Nanobody variants against a mosquito glutathione S-transferase

Target, the C-terminal domain of a glutathione S-transferase from Anopheles gambiae: DDWENLMIDTVVDTVNDFRLKIAIVAYEPDDMVKEKKMVTLNNEVIPFYLTKLNVIAKENNGHLVLGKPTWADVYFAGILDYLNYLTKTNLLENFPNLQEVVQKVLDNENVKAYIAKRPITEV

Starting nanobody (each chain is numbered sequentially): EVQLVESGGGVVQPGGSLRLSCAASGFPNFPIFMYWYRQAAGIERELIAAILGSRIKYYVDSVKGRFTISRDNSENTMYLQMNSLRAEDTGLYYCATDPPLDGGDFILYWGQGTLVTVSS

The predicted pose of the binder on its target:
């Protein structure tokens, strides 16, 4: 329903915000500015987002929202390898509840239904 | 300017194979989620395959086992290997992707399509 969709969108926006904060640093063209931004990213931004998301995953039984599989889970799992590449780390090494979220997505054969719920916008 | 360009369509006999390509350009970073859609005459576009990141691949039942989606990140290109083609696979094949840096809505960018005709 509309309440559930709002909750899903909110979590997806949070995950996307995390992705964008990583991407902005990773694609910074000035090597000296990039190195300074990497310090804040690694010491503050990454721990902030992953700690919060890991608690959310625990409270939602291995899902990011509503205690059940949603597009939020799929989005997070799908971008993880990209984020690991950009940060040159194993982001979820110490976050077992988020590892569970990803594993459940990898085991789920019905991802097509969640992809179909995405808005299709044409200009 | 972002672009998706499909190629590899053509006319093929039933049981034949084609390999479609989707070249992505103009994106500020690597497209993470990429999709193939198919549109038969008089029907809405349907999702037939998806590659979400590097490990998550999905296929609609009608193509599972016959079609294989893949990507080459060094060339920013996605592929659809189509084997054991059938007449019902005839249609316009589109690739699509989510924008990698858009912080707001999920907006699909579409290619122009490549025509696949399966006929005897």
């Amino acid at each position: 329903d509309d309440w559930e969709n709002l909750m899903i969108d909110t979590v997806v926006d949070t995950v996307n915000d995390f992705r964008l904060k990583i991407a902005i640093v990773a694609y910074e063209p000035d090597d000296m500015v990039k190195e300074k931004k990497m310090v804040t990213l690694n010491n503050e931004v990454i721990p902030f987002y992953l700690t919060k998301l890991n608690v959310i995953a625990k409270e939602n039984n291995g899902h990011l929202v509503l205690g059940k599989p949603t597009w939020a889970d799929v989005y997070f799992a799908g971008i993880l390898d990209y984020l690991n590449y950009l940060t040159k780390t194993n982001l979820l090494e110490n976050f077992p509840n988020l590892q569970e979220v990803v594993q459940k997505v990898l085991d789920n054969e019905n991802v097509k239904a969640y992809i179909a719920k995405r808005p299709i916008t044409e200009v | 300017e972002v672009q998706l360009v499909e190629s590899g369509g053509g006319v093929v006999q039933p049981g034949g194979s084609l390999r479609l390509s989707c070249a992505a350009s103009g994106f500020p970073n690597f497209p993470i989620f990429m999709y193939w859609y198919r549109q038969a005459a008089g029907i809405e576009r349907e999702l037939i395959a998806a590659i979400l990141g590097s490990r998550i691949k999905y296929y609609v039942d009608s193509v599972k086992g016959r079609f294989t989606i893949s990507r080459d990140n060094s060339e920013n290109t996605m592929y659809l290997q189509m084997n054991s083609l059938r007449a019902e696979d005839t249609g316009l094949y589109y690739c699509a992707t989510d924008p990698p840096l858009d912080g707001g809505d999920f907006i699909l960018y579409w290619g122009q399509g490549t025509l696949v005709t399966v006929s005897s």

All structures and binding effects described here were computed, not measured.

Mutant 1. A50W and G53K, both in CDR2, sent computed binding sharply down from that of the starting nanobody, the first working design. A50 had only grazed target I115, and G53 target G78, and the mutant could not be placed reliably on the target. Large side chains may not have fitted at these positions, though neither mutation was tested alone.

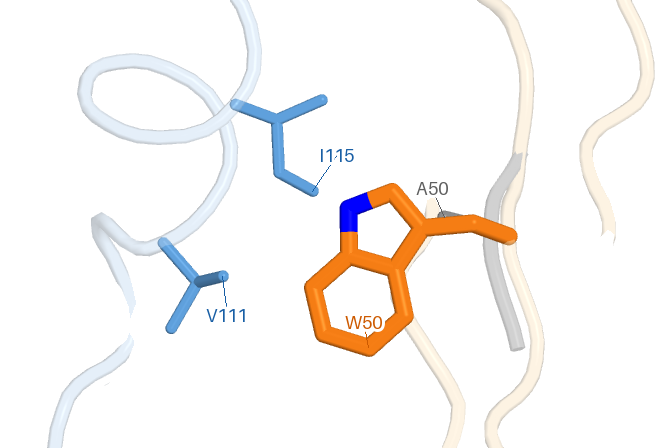
A50W laid onto the earlier pose near target V111 and I115, with the old side chain gray, the new one orange and target residues blue. Dashes in these pictures mark polar contacts in a single prediction; the text counts only contacts that most of the models share.

Mutant 2. With Y58D alone, predicted binding was greatly reduced. This CDR2 tyrosine had rested against target V111, and no trustworthy complex emerged without it. Aspartate is short, charged and costly to strip of water, so it was probably a poor partner for a hydrophobic spot.

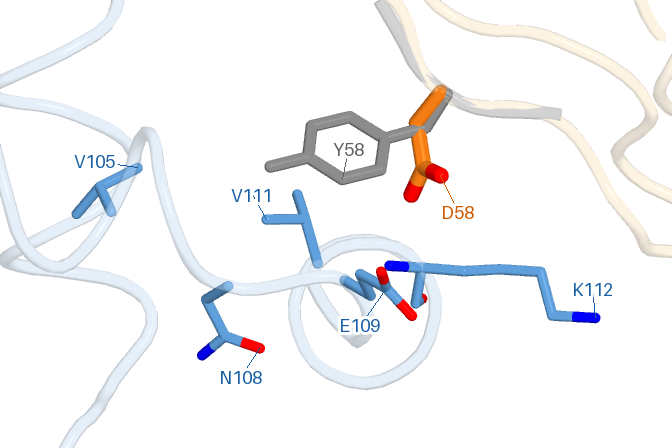
Y58D laid onto the earlier pose, with target V105, E109, V111 and K112.

Mutant 3. F33Y in CDR1 with L101T in CDR3 was expected to be a much weaker binder. F33 had nestled among target W71, Y75, G78 and I79, while L101 only brushed target R19 and L20. The mutant's placement was uncertain. A hydroxyl may have been unwelcome in that largely nonpolar patch, but its effect could not be separated from that of L101T.

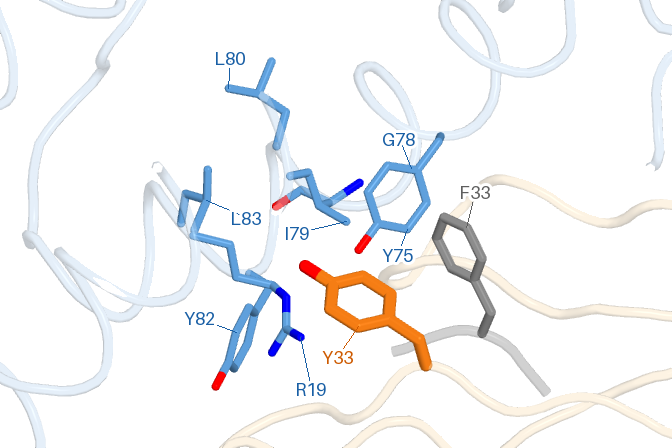
F33Y with target R19, Y75, G78, I79 and Y82.

Mutant 4. The pair L52I and D98Y was predicted to bind far more weakly. L52 in CDR2 had lightly touched target V74, G78 and I115, and D98 in CDR3 had formed a salt bridge with target R118. No dependable pose was found. Tyrosine cannot supply that negative charge, a plausible cause, although the altered branching at position 52 may also have mattered.

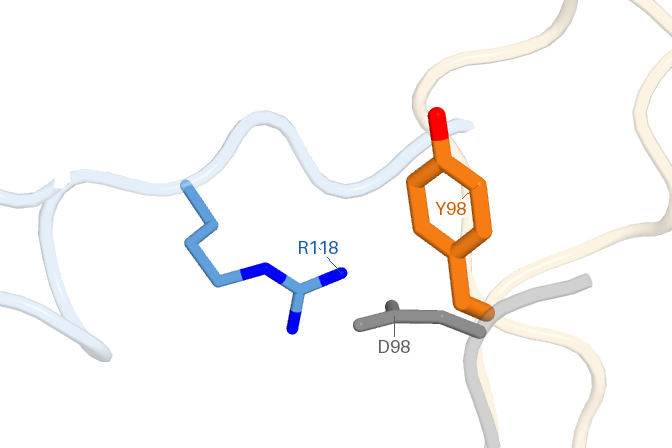
D98Y laid onto the earlier pose beside target R118.

Mutant 5. Y58M and P100W together lowered computed binding steeply. The aromatic ring beside target V111 was gone, and a bulky tryptophan replaced a CDR3 proline that had just reached target R19 and L20. Either lost packing or a reshaped loop could have been responsible, but the modelled complex was too uncertain to tell.

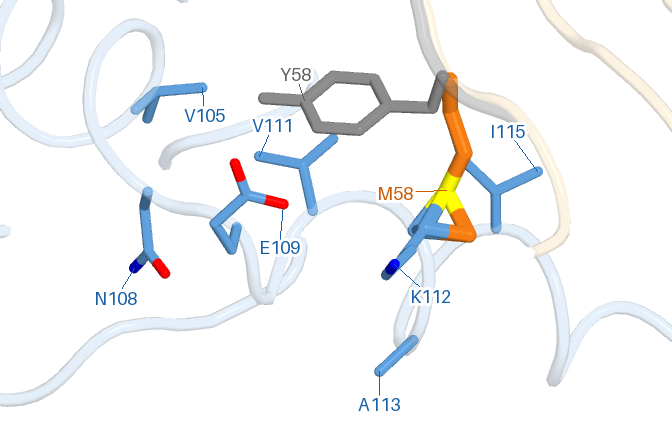
Y58M with target V105, V111, K112 and I115.

Mutant 6. N29E in CDR1 and D105R in CDR3 greatly improved predicted binding, and this mutant became the working design. E29 kept the asparagine's contacts with target Y27 and Y82, including the hydrogen bond to Y82, and added a salt bridge to target R19. D105 had made no lasting contact, whereas R105 lay against target V12 and D13, formed a salt bridge with D13 and made a backbone hydrogen bond to target R118. Each new side chain met an opposite charge, which probably helped, but their shares of the gain were unknown.

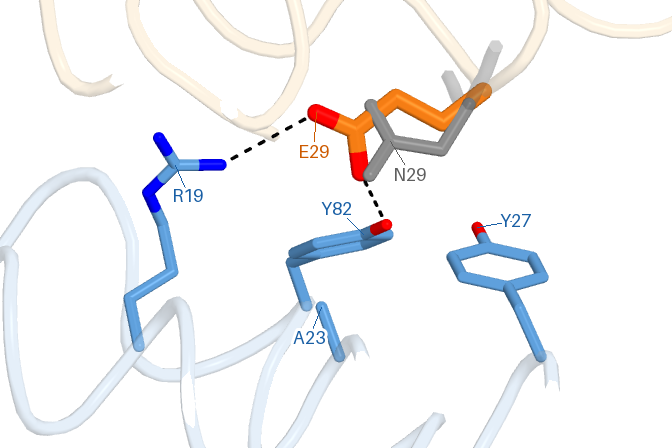
N29E with target R19, A23, Y27 and Y82.

Mutant 7. When P99V and L108Q were added in CDR3, computed binding went up, and both were carried forward. Position 99 had no stable target contact before or after, and Q108 only skimmed target R118 and I120, where L108 had leaned on I120. Elsewhere, binder I56, D98 and P100 gained packing against target V111, R118 and N16, respectively, while binder L47, A50 and L52 lost some. The mutated residues' own contacts did not explain the gain, which may have come from a resettling of the loop.

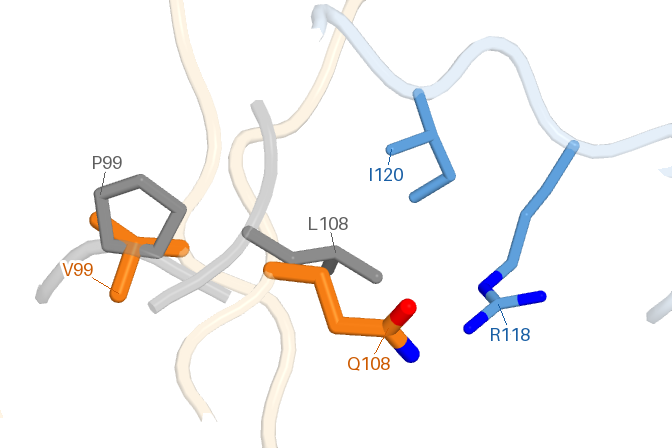
L108Q and P99V with target R118 and I120.

Mutant 8. I32F in CDR1 and L52Y in CDR2 gave a design expected to be a far weaker binder than mutant 7. F32 left target Y82 and spread over target V74, Y75, G78 and I79, while its neighbor F33 lost hold of G78 and I79. Y52 reached beyond target I115 and hydrogen-bonded to the backbone of target K112 and A116. Despite their new contacts, the larger rings seem to have displaced a better arrangement.

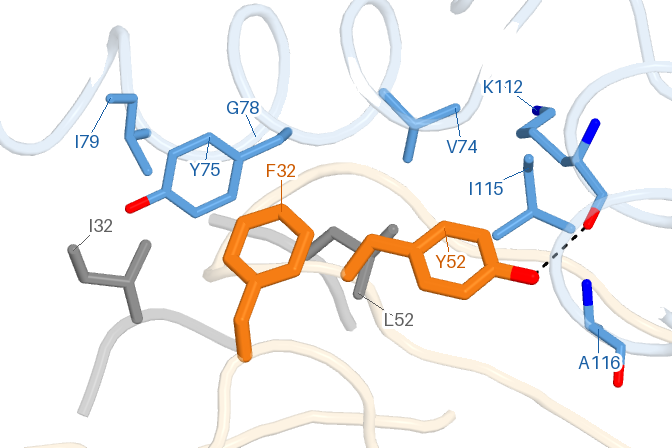
L52Y and I32F with target V74, Y75, G78, I79, K112, I115 and A116.

Mutant 9. The CDR2 mutations L52N and S54R strongly reduced predicted binding. L52 had lain against target I115, and S54 had hydrogen-bonded to target D81. Arginine might seem a natural partner for that aspartate, but binder R55 already paired with it, and the mutant had no convincing pose. Crowding there, or a polar group beside I115, could have been the cause.

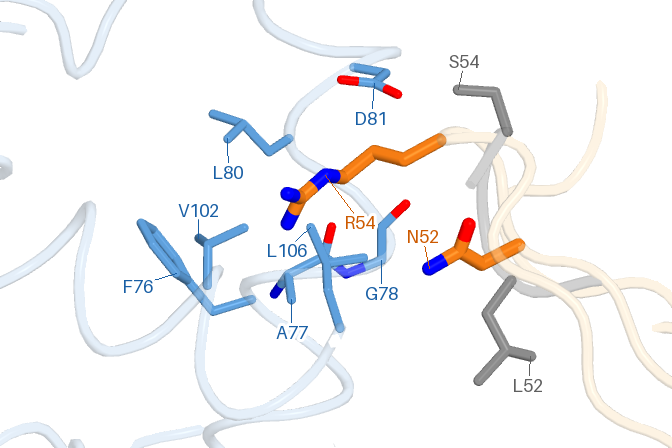
S54R and L52N laid onto the earlier pose, with target A77, G78, D81 and L106.

Mutant 10. R105L left predicted binding essentially unchanged, and it was not kept. In the working design, R105 by now sat against target P119 and hydrogen-bonded to target T121 and the backbone of I120. Leucine gave up those bonds but touched both P119 and T121, suggesting that the arginine's polar contacts were replaceable.

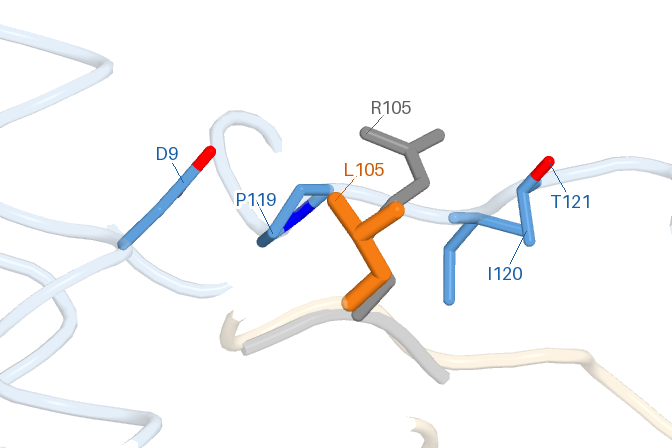
R105L with target D9, P119, I120 and T121.

Mutant 11. With L52Y on its own, the nanobody was predicted to bind much more weakly. Tyrosine kept the contact with target I115 and added target W71 and V74, but binder F33, I56 and P100 lost their packing against target I79, V111 and N16, respectively. This mutation was thus damaging even without I32F, probably because its bulk disturbed the surrounding fit.

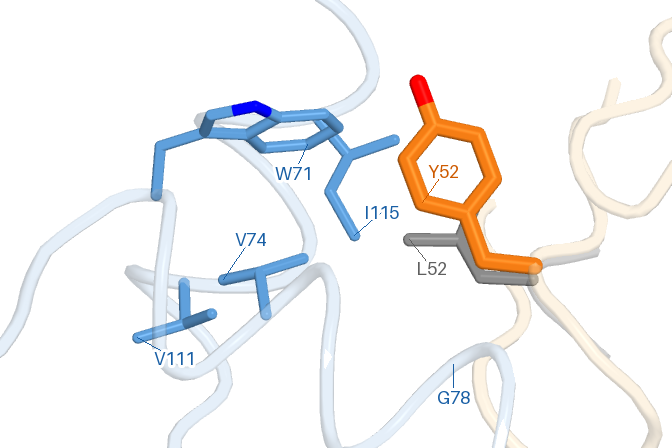
L52Y with target W71, V74, G78, V111 and I115.

Mutant 12. After Y58A in CDR2 and I107P in CDR3, computed binding went far down. A58 still touched target K112, as the tyrosine had, but P107 lost the isoleucine's contact with target V123 and scarcely reached target R118. The binder shifted, parting its Y35 from target I115 and its I56 from target V105. The missing ring, proline's constraint on the backbone, or both may have unseated it.

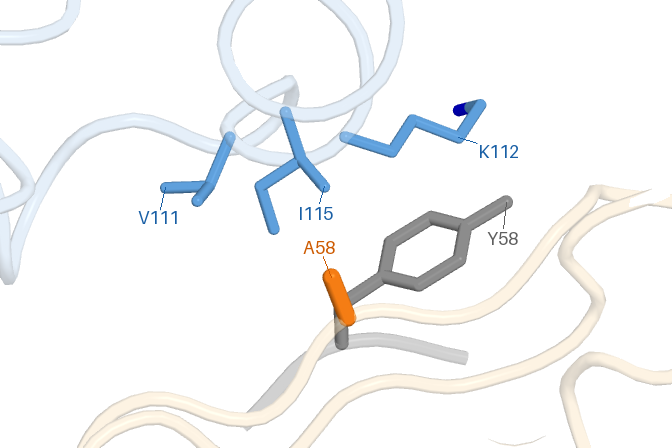
Y58A with target V111, K112 and I115.

Mutant 13. I32L in CDR1 with L101G in CDR3 was predicted to bind about as tightly as the working design, which stayed in place. Leucine met target I79 and Y82 just as isoleucine had, as suits a hydrophobic residue of the same size. Glycine gave up the contact with target T121, and some hydrogen bonding elsewhere lapsed, while binder L47 gained contact with target I115. These changes were apparently minor or offset one another.

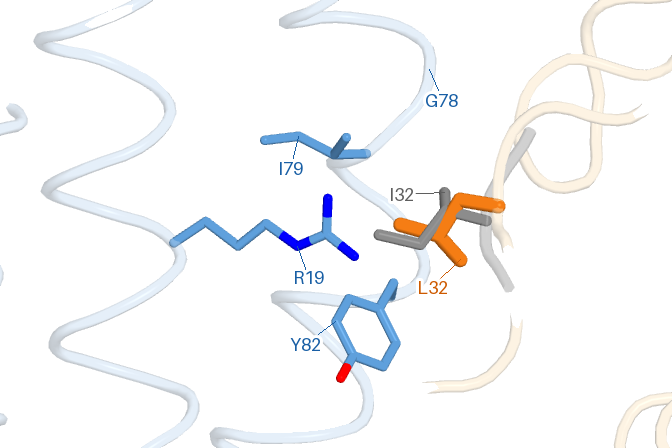
I32L with target R19, G78, I79 and Y82.

Mutant 14. The single mutation D98W reduced predicted binding severely. Aspartate had both touched target R118 and paired with its charge, whereas tryptophan lay against target I120. The binder moved, and its F33 lost target G78 and I79. Together with mutant 4, this suggested that the salt bridge helped to anchor the interface, although both replacements also added considerable bulk.

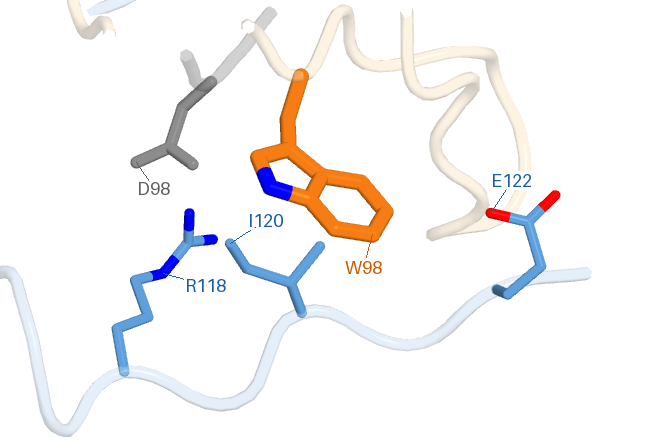
D98W with target R118, I120 and E122.

Mutant 15. With R105S, computed binding stayed about level, and arginine was retained. Serine still touched target P119 but lacked the hydrogen bonds to target I120 and T121, and binder D102 came near the like charge of target D13. Since leucine and serine both served here, the gain in mutant 6 may have owed more to N29E, or to removing D105, than to arginine itself.

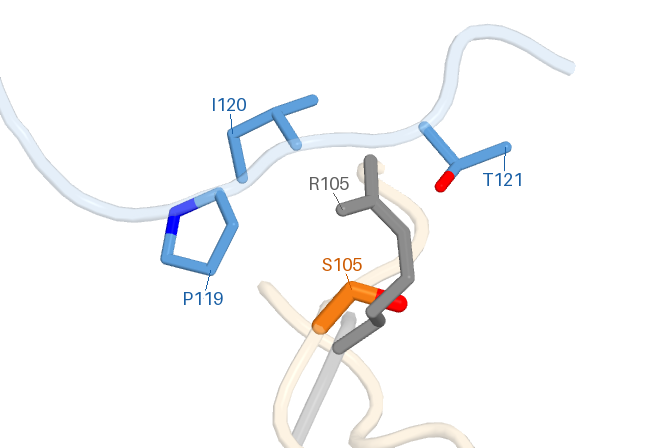
R105S with target P119, I120 and T121.

Mutant 16. F30P in CDR1 was expected to make a stronger binder, and it entered the working design. Proline touched target Y82 as phenylalanine had. Binder E29 lost its packing against target Y27, and binder G53 its backbone hydrogen bond to target G78, so the contacts did not account for the improvement. Proline may have favored a suitable loop shape by restricting the backbone.

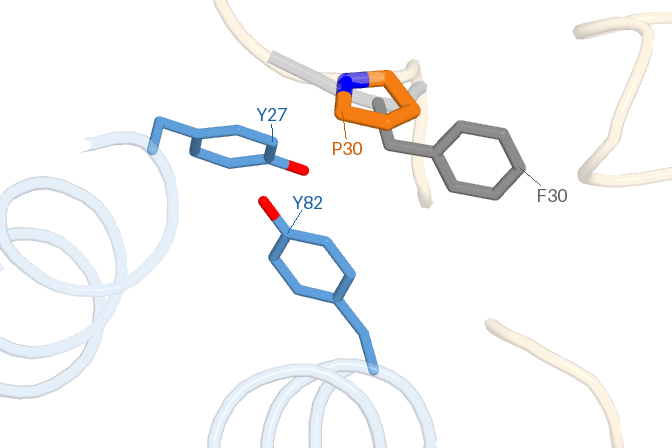
F30P with target Y27 and Y82.

Mutant 17. F33Y and Y35F, both in CDR1, left predicted binding roughly unchanged from mutant 16 and were not adopted. The binder nevertheless sat differently. Y33 left the patch around target W71 and Y75 for target L20, A23, Y27 and Y82, hydrogen-bonding to target R19 and Y82. F35 met target Y27, whereas Y35 had touched target I115 and hydrogen-bonded to target R118. A similar outcome in another pose did not show that the original site tolerated these mutations.

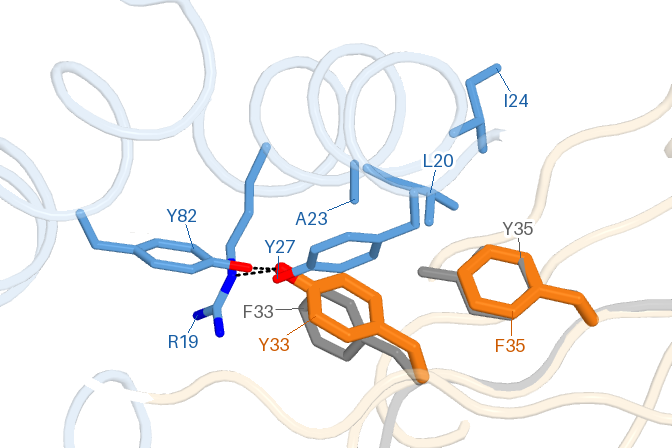
F33Y and Y35F, with the old binder laid onto the new pose near target R19, L20, A23, Y27 and Y82.

Mutant 18. Combining I32W and F33L in CDR1 made little difference to computed binding, and the working design stood. W32 kept target I79 and Y82 and extended to target R19 and Y75, hydrogen-bonding to the latter. L33 retained only target W71 from the phenylalanine's patch. The larger residue may have made up for its smaller neighbor by covering part of the same surface.

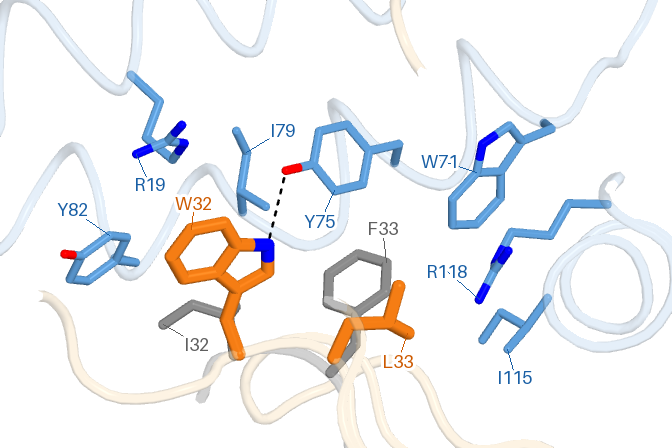
I32W and F33L with target R19, W71, Y75, I79 and Y82.

The best design overall was mutant 16, which carried N29E, F30P, P99V, D105R and L108Q and was predicted to bind far more tightly than the starting nanobody.

Its sequence: EVQLVESGGGVVQPGGSLRLSCAASGFPEPPIFMYWYRQAAGIERELIAAILGSRIKYYVDSVKGRFTISRDNSENTMYLQMNSLRAEDTGLYYCATDVPLDGGRFIQYWGQGTLVTVSS

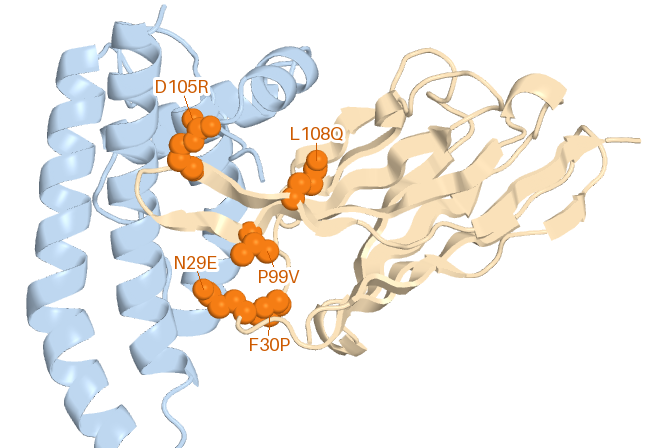
The whole final complex, with the target pale blue, the binder pale orange and the side chains that differ from the start as orange spheres.

The predictions favored a binder that covered the target's helical patch of W71, Y75, G78, I79 and Y82 with hydrophobic side chains at positions 32 and 33. Isoleucine and phenylalanine served, though other pairings did about as well. Alongside them, the preferred designs kept a medium-sized leucine at 52 against target I115, I56 against target A77, V105 and V111, and an aromatic Y58 near target K112.

Around this core, the models favored complementary polar groups: binder D98 and Y35 at target R118, binder S54 and R55 at target D81, and binder E29 at target R19 and Y82. In CDR3, F106 lay against target V12, W71, Y75 and P119, although its importance was not tested. Proline was preferred to phenylalanine at binder position 30, V99 and Q108 were favored as a pair, and position 105 accepted arginine, leucine or serine.

The clearest things to avoid in the binder, on these predictions, were tyrosine at 52, aspartate at 58 and a large aromatic residue in place of D98. Bulky residues at 50, 53, 54 and 100, and proline at 107, were also suspect, but each was tried only alongside another mutation.